Antibody Fv design against a bacterial pathogenicity locus protein

Target sequence: MTTESRSADRALRSLQSLPGIGPSLAADLARLGFREPEDLAGQDGLTLFRMLEAHTGLRQDPLVLDAFRCACHSASSLEHDKELIKPWVWARTRPSRMELALM

Starting Fv, with each chain numbered sequentially: VH: QVKLVQSGAEVKKPGASVKVSCKASGYSFTRYPIAWVRQAPGQGLEWIGEILYLVDWTNYAQKFQGRATMTADTSTSTVYMELSSLRSEDTAVYYCARLATPAIKDAVWGQGTTVTVSS VL: DIQMTQSPSSLSASVGDRVTITCQASQDISKLLNWYQQKPGKAPKLLIYYASNLASGVPSRFSGSGSGTDYTFTISSLQPEDIATYYCQQYFKRPLTFGGGTKVEIK

The predicted pose of the binder on its target:
Amino acid sequence: MTTESRSADRALRSLQSLPGIGPSLAADLARLGFREPEDLAGQDGLTLFRMLEAHTGLRQDPLVLDAFRCACHSASSLEHDKELIKPWVWARTRPSRMELALM
Amino acid sequence: QVKLVQSGAEVKKPGASVKVSCKASGYSFTRYPIAWVRQAPGQGLEWIGEILYLVDWTNYAQKFQGRATMTADTSTSTVYMELSSLRSEDTAVYYCARLATPAIKDAVWGQGTTVTVSS
Amino acid sequence: DIQMTQSPSSLSASVGDRVTITCQASQDISKLLNWYQQKPGKAPKLLIYYASNLASGVPSRFSGSGSGTDYTFTISSLQPEDIATYYCQQYFKRPLTFGGGTKVEIK
């Protein structure tokens, strides 16, 4: 395993440290250019979700929006409300599919 | 310092293949998409595709599907783009680039590789 | 595919003039748009990313704005070294696509 290959493995595992980000979503974030948790600081989870839908050409599960919003919040602060590091909590303020379509 | 250094100019006959190399230094290239962009003489910029080693992923513009192949060699920090079944219309300068994204707030371009396809 | 329509294709202006170049995307690209400068024989150089952010080391006379489908690139006071071709490029959706370019010349 080369030095570059080990670096790639660490980067992908590092992304999975974000709440709601499993192996599949970590790979998606990498394809969109977000290689490590710090890259999500200051980013908007809705924008990431729209990029992913455009990138894949497929509607994504609304739970992915919740995960992206949670991950961006978690990446933006060292201290977190223990509820806001739970991806499913973000469903309470999730835009409807109709609202997403108008955007 | 981040650099992308490409292989030298190529002259090819129609029907041949060309393989251009792009050596990355100063950063961990396997975590970034590397794009290939070409520019025919006097023309604009055309995205060919990209490779991301991290997730073993390549993506080609439809125009180049079946003709372009991108690979990476992590031991040499080098990305390759091979274009087959060359035609005179493939005459161009070929660039590798790490393009900007919301998280990647700069861009790094190779110096370009001139590929000339003539009889 | 997202088509980027860039206008004008060429322009000629005097030193000190304000220059404006536009790009229109065929769909909303959420400000995921770069502007590049390319001088003859050279690779493109990033000037603006995310529609309006100035890249490191780029003079403040360059600026960008816009949202949705409509984007604008401005040189506030054209200088002789700004003779180049300028390209917009969206990075919202694959394949990544460029505008057709705007060649800027001095009168």

Nothing here was tested at the bench, and all structures and effects on binding are computed predictions.

Candidate 1. The mutations were heavy Leu54→Ile and Val55→Trp in CDR-H2, and heavy Pro102→Val in CDR-H3. Leu54 had rested on target Ala8, Leu12 and Ala30, Val55 on target Ala27 and Arg31, and Pro102 on target Phe34. Predicted affinity fell sharply, and the starting design remained the incumbent. The variant could not be placed reliably on the target. A bulky tryptophan may have crowded the helical surface, or losing proline may have loosened CDR-H3, but the effects could not be separated.

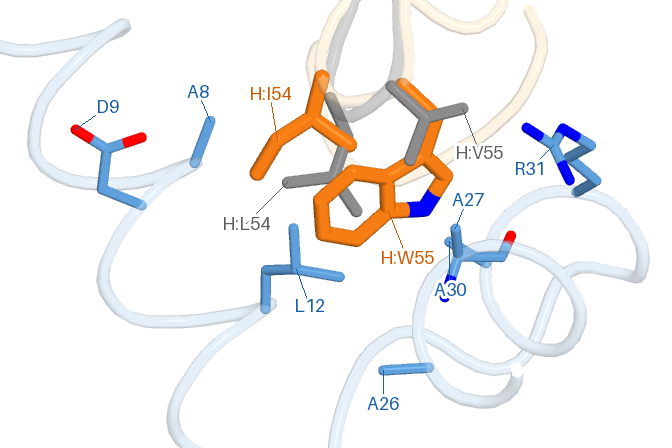
Heavy Leu54→Ile and Val55→Trp overlaid on the earlier complex near target Ala8, Leu12, Ala27, Ala30 and Arg31, with old side chains gray, new ones orange and target residues blue. The close-ups each come from a single predicted structure, whose polar contacts are dashed; the text counts only contacts that most of the models share.

Candidate 2. This combined heavy Ser28→Gly in CDR-H1 with heavy Ala103→Lys and Ile104→Tyr in CDR-H3. Ser28 had hydrogen-bonded to target Ser7, Ala103 had sat against target Phe34 and Asp39, and Ile104 had grazed target Gly33 and Arg35. The mutations left the Fv a much weaker predicted binder and were dropped. No trustworthy binding mode emerged. Lysine might have paired with target Asp39, but it could also have been too long for a site that held alanine. Any of the three changes could have been responsible.

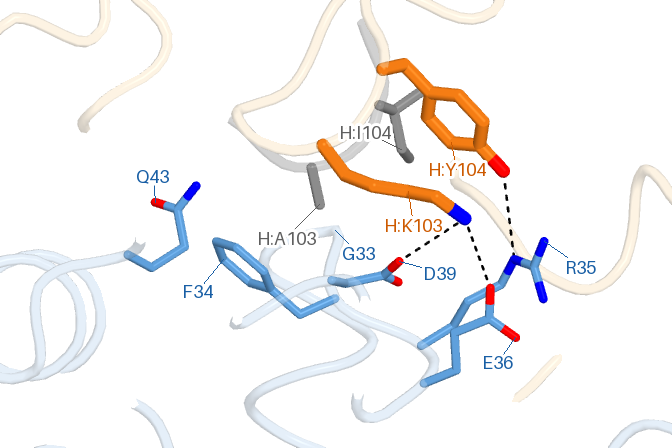
Heavy Ala103→Lys and Ile104→Tyr with target Gly33, Phe34, Arg35 and Asp39.

Candidate 3. Heavy Phe29→Tyr and Arg31→Val in CDR-H1 came with light Phe92→Val in CDR-L3. Phe29 had touched target Glu4, while heavy Arg31 had lain along target Ser7 and Ala11 and formed a salt bridge with target Glu36. Phe92 had covered target Arg50, Met51 and Ala54. Against the incumbent, this candidate was predicted to be weaker, and it was discarded. Its position on the target was uncertain. Both valines shortened side chains that had made broad contact, which plausibly cost packing.

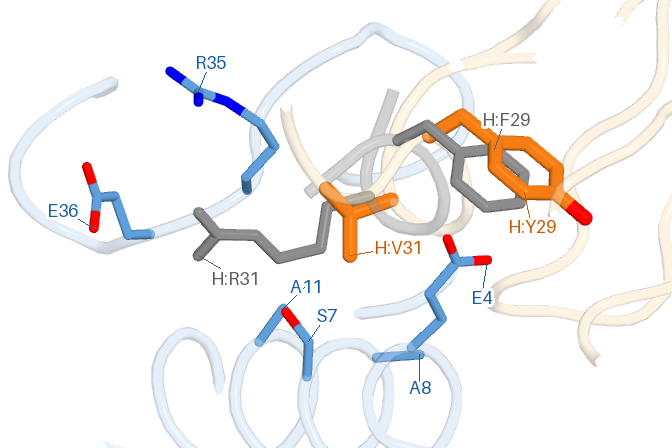
Heavy Phe29→Tyr and Arg31→Val with target Glu4, Ser7, Ala11 and Glu36.

Candidate 4. Light Lys93→Arg changed a CDR-L3 residue that leaned on target Ala54. The mutation was predicted to be neutral for binding, so lysine stayed. Arginine made the same contact. Alanine offers no charge to pair with, and either long side chain could probably supply the modest nonpolar contact.

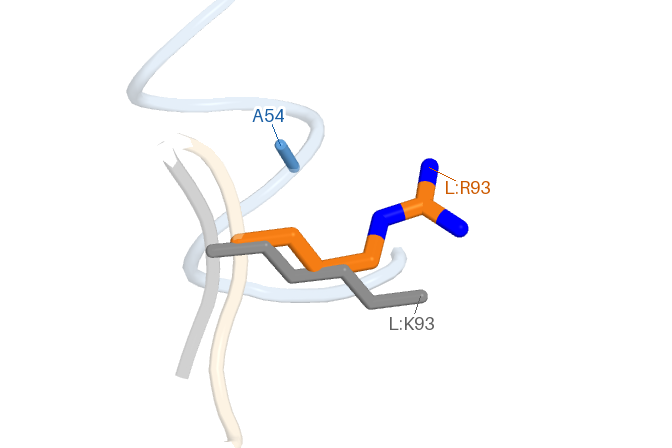
Light Lys93→Arg beside target Ala54.

Candidate 5. Light Asp28→Glu lengthened a CDR-L1 residue that formed a salt bridge with target Arg50. Predicted affinity stayed about the same, and the incumbent stood. Glutamate found no lasting partner. Elsewhere, heavy Thr30 gained a hydrogen bond to target Glu4, while heavy Phe29 lost touch with Glu4 and light Phe92 with target Met51. The salt bridge was probably worth little, as is common for exposed ion pairs.

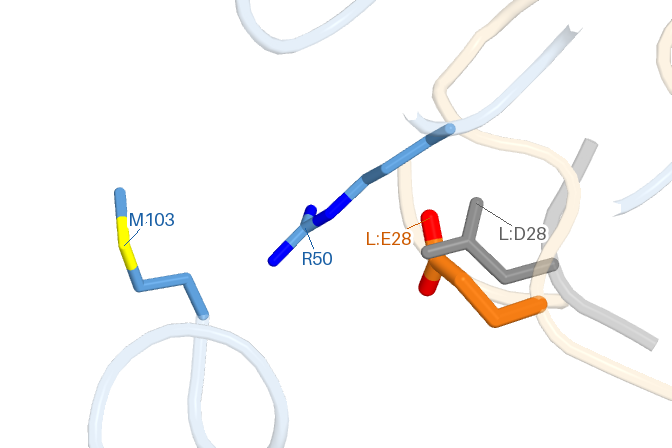
Light Asp28→Glu with target Arg50 and Met103.

Candidate 6. Heavy Tyr32→Lys replaced a CDR-H1 residue that both lay against target Arg35 and hydrogen-bonded to it. This left the Fv a far weaker binder in the prediction, and tyrosine was retained. The modelled complex was unreliable. The likely cause was the exchange of an aromatic ring, a good partner for arginine, for a positive charge that would repel it.

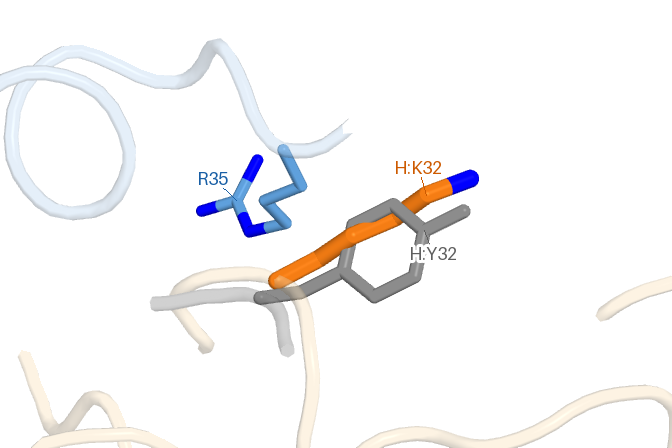
Heavy Tyr32→Lys beside target Arg35.

Candidate 7. Light Ser30→Leu altered a CDR-L1 residue that only just reached target Arg50. Compared with the incumbent, predicted binding was stronger, and this candidate took its place. Leucine settled against Arg50, and new contacts appeared between heavy Thr101 and target Gly33 and between heavy Pro102 and target Met51. The larger side chain probably covered the arginine's aliphatic stem and may have helped seat CDR-H3.

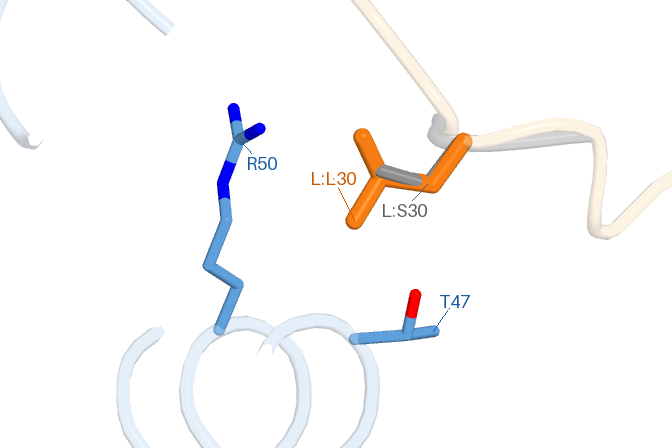
Light Ser30→Leu with target Thr47 and Arg50.

Candidate 8. Heavy Trp57→Ile changed a CDR-H2 residue that spanned target Arg31 and His55. Applied to this Fv, it was predicted to be severely detrimental, and it was not kept. No dependable placement was found. Isoleucine was presumably too short to bridge the target's helices as the indole ring had.

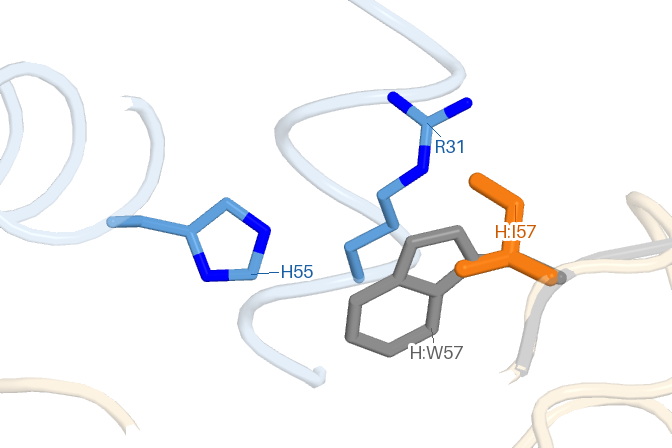
Heavy Trp57→Ile overlaid on the earlier complex, with target Arg31 and His55.

Candidate 9. Heavy Pro102→Thr replaced a CDR-H3 residue that contacted target Met51 and made a backbone hydrogen bond to target Gln43. Predicted affinity went down, so proline stayed. The Fv shifted, leaving threonine only brushing Gln43. Heavy Thr101 came away from target Gly33, and light Phe92 from Met51. Proline's rigid, nonpolar ring probably both shaped the loop and suited this hydrophobic patch.

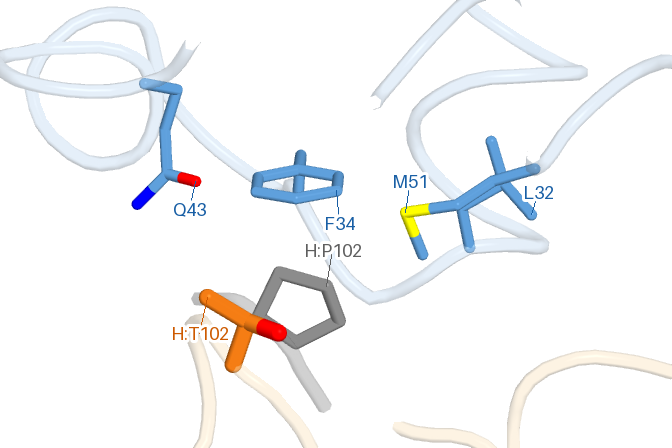
Heavy Pro102→Thr with target Leu32, Phe34, Gln43 and Met51.

Candidate 10. Heavy Ile104→Glu put an acid where CDR-H3 had skimmed target Gly33 and Arg35. The Fv came out an about equally good predicted binder, and the incumbent was unchanged. Glutamate formed a salt bridge with Arg35, and heavy Tyr53 gained a hydrogen bond to target Ser5. The cost of stripping water from the polar groups may have cancelled the benefit.

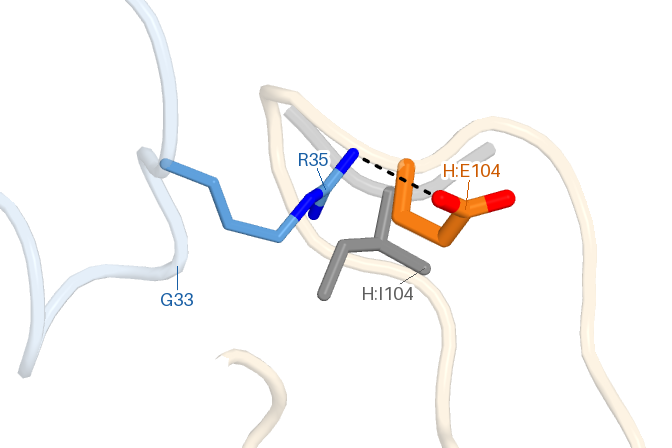
Heavy Ile104→Glu with target Gly33 and Arg35.

Candidate 11. Light Phe92→Val, part of candidate 3, was now made alone, removing the ring that lay across target Arg50, Met51 and Ala54. Relative to the incumbent, computed binding was far weaker, and phenylalanine was kept. The variant had no convincing position on the target. Valine was probably too small to cover this stretch of helix. It may also have contributed to the decline in candidate 3, although that had a different parent.

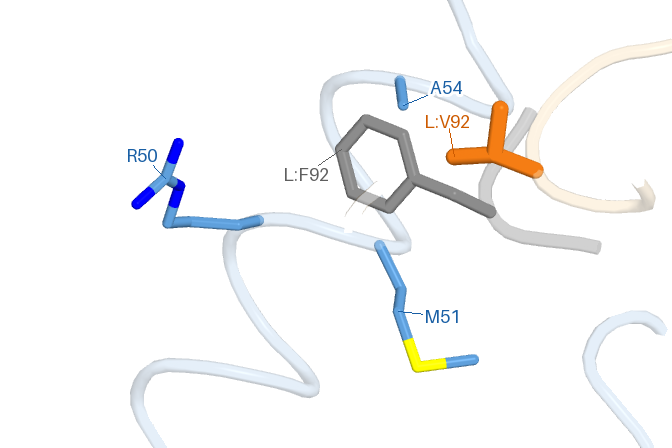
Light Phe92→Val with target Arg50, Met51 and Ala54.

Candidate 12. The mutations were heavy Arg31→Lys in CDR-H1, heavy Tyr53→Phe in CDR-H2 and light Arg94→Leu in CDR-L3. Heavy Arg31 had touched target Ala11 and Arg35 and paired with target Glu36, Tyr53 had grazed target Ser5, and Arg94 had rested on target His55. Together they were predicted to be beneficial, and all three entered the new incumbent. Lysine kept the packing but lost the salt bridge, and phenylalanine remained marginal. Leucine still contacted His55, which gained hydrogen bonds from the backbone of light Tyr91 and Phe92. A compact, uncharged residue may have let CDR-L3 fit better there, but no mutation was isolated.

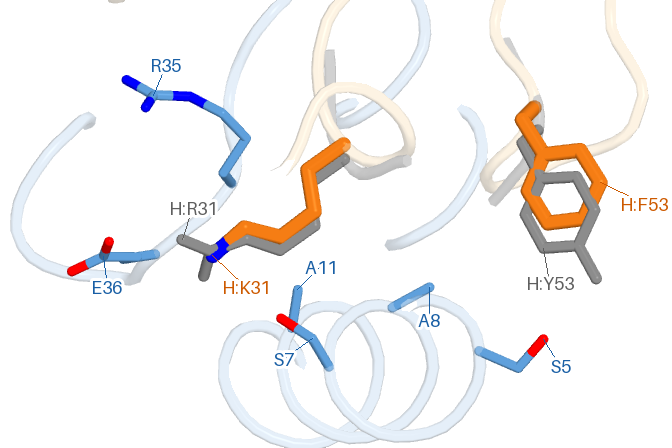
Heavy Arg31→Lys and Tyr53→Phe with target Ser5, Ala11, Arg35 and Glu36.

Candidate 13. Heavy Trp57→Ile was tried again, on an incumbent whose tryptophan touched only target Arg31. Predicted affinity went up, and this candidate became the incumbent. Isoleucine preserved that contact. Heavy Leu54 exchanged target Leu12 for target Ala11 and Arg35, heavy Lys31 left Ala11, and heavy Thr30 added a backbone hydrogen bond to target Glu4. The reversal from candidate 8 suggested that, with CDR-L3 now holding target His55 more closely, the large ring was dispensable and a smaller residue let neighboring loops settle.

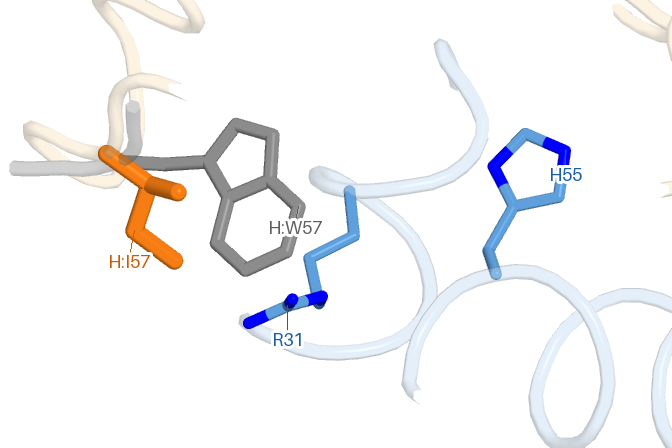
Heavy Trp57→Ile with target Arg31 and His55.

Candidate 14. This combined heavy Lys31→Ser with light Leu30→Asp and Lys93→Arg. Lys31 had lain against target Arg35, Leu30 against target Thr47 and Arg50, and Lys93 against target Ala54. The mutations left predicted binding about as good as before and were not carried forward. Serine and arginine kept their predecessors' contacts. Aspartate kept the packing, hydrogen-bonded to Thr47 and formed a salt bridge with Arg50, as did light Asp28. Light Leu32 also reached Thr47, but heavy Thr30 lost hydrogen bonds to target Glu4. Gains and losses may have balanced.

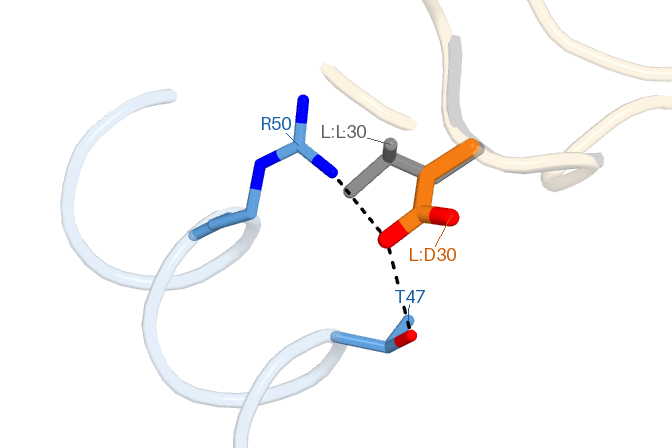
Light Leu30→Asp with target Thr47 and Arg50.

Candidate 15. Light Asp28→Phe changed a CDR-L1 residue that by now made only glancing contact with target Arg50 and Met103. Set against the incumbent, the variant was predicted to bind more weakly and was dropped. The ring merely brushed Met103. Heavy Thr30 lost hydrogen bonds to target Glu4, and heavy Thr101 lost contact with target Gly33. Removing an acid near Arg50 may have mattered, but the local contacts did not explain these distant changes.

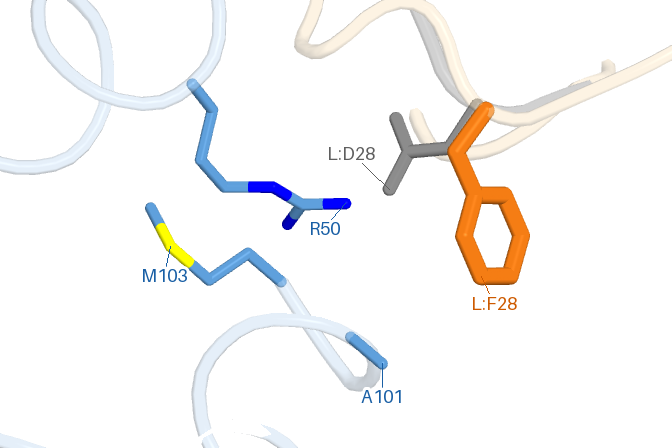
Light Asp28→Phe with target Arg50, Ala101 and Met103.

The best design overall was candidate 13, carrying heavy Arg31→Lys, Tyr53→Phe and Trp57→Ile with light Ser30→Leu and Arg94→Leu. It was predicted to bind far better than the starting Fv, with a confidently modelled interface.

Final sequence: VH: QVKLVQSGAEVKKPGASVKVSCKASGYSFTKYPIAWVRQAPGQGLEWIGEILFLVDITNYAQKFQGRATMTADTSTSTVYMELSSLRSEDTAVYYCARLATPAIKDAVWGQGTTVTVSS VL: DIQMTQSPSSLSASVGDRVTITCQASQDILKLLNWYQQKPGKAPKLLIYYASNLASGVPSRFSGSGSGTDYTFTISSLQPEDIATYYCQQYFKLPLTFGGGTKVEIK

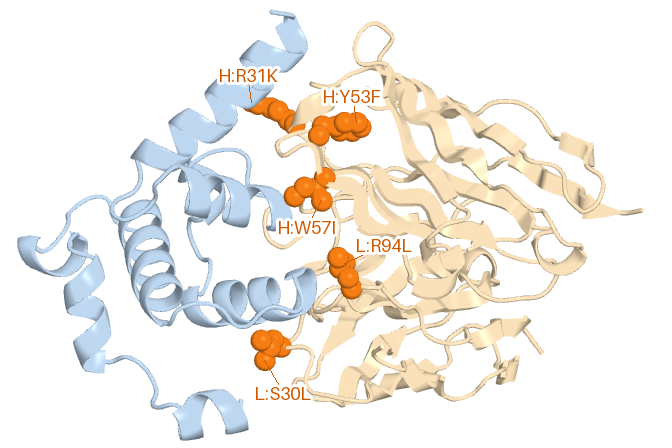
The whole final complex, with the target pale blue, the Fv pale orange and side chains that differ from the start as orange spheres.

Against this target, the predictions favored close packing over added salt bridges. On the target helix bearing Thr47, Arg50, Met51, Ala54 and His55, they favored an aromatic ring at light 92 and leucine over serine at light 30, where aspartate was also tolerated in combination. Light Leu94 and the CDR-L3 backbone held His55, and light 93 accepted lysine or arginine.

Around target Gly33, Phe34 and Arg35, the favored residues were heavy Tyr32 and a rigid heavy Pro102, with the small heavy Ala103 alongside. Heavy Leu54 and Val55 covered the target's alanine-rich helices, and heavy Thr30 hydrogen-bonded to target Glu4, though none of these last four binder positions was varied alone. Heavy 57 depended on context, favoring tryptophan while it reached target His55 and isoleucine after candidate 12's changes.

The predictions argued against lysine at heavy 32, threonine at heavy 102, valine at light 92 and phenylalanine at light 28.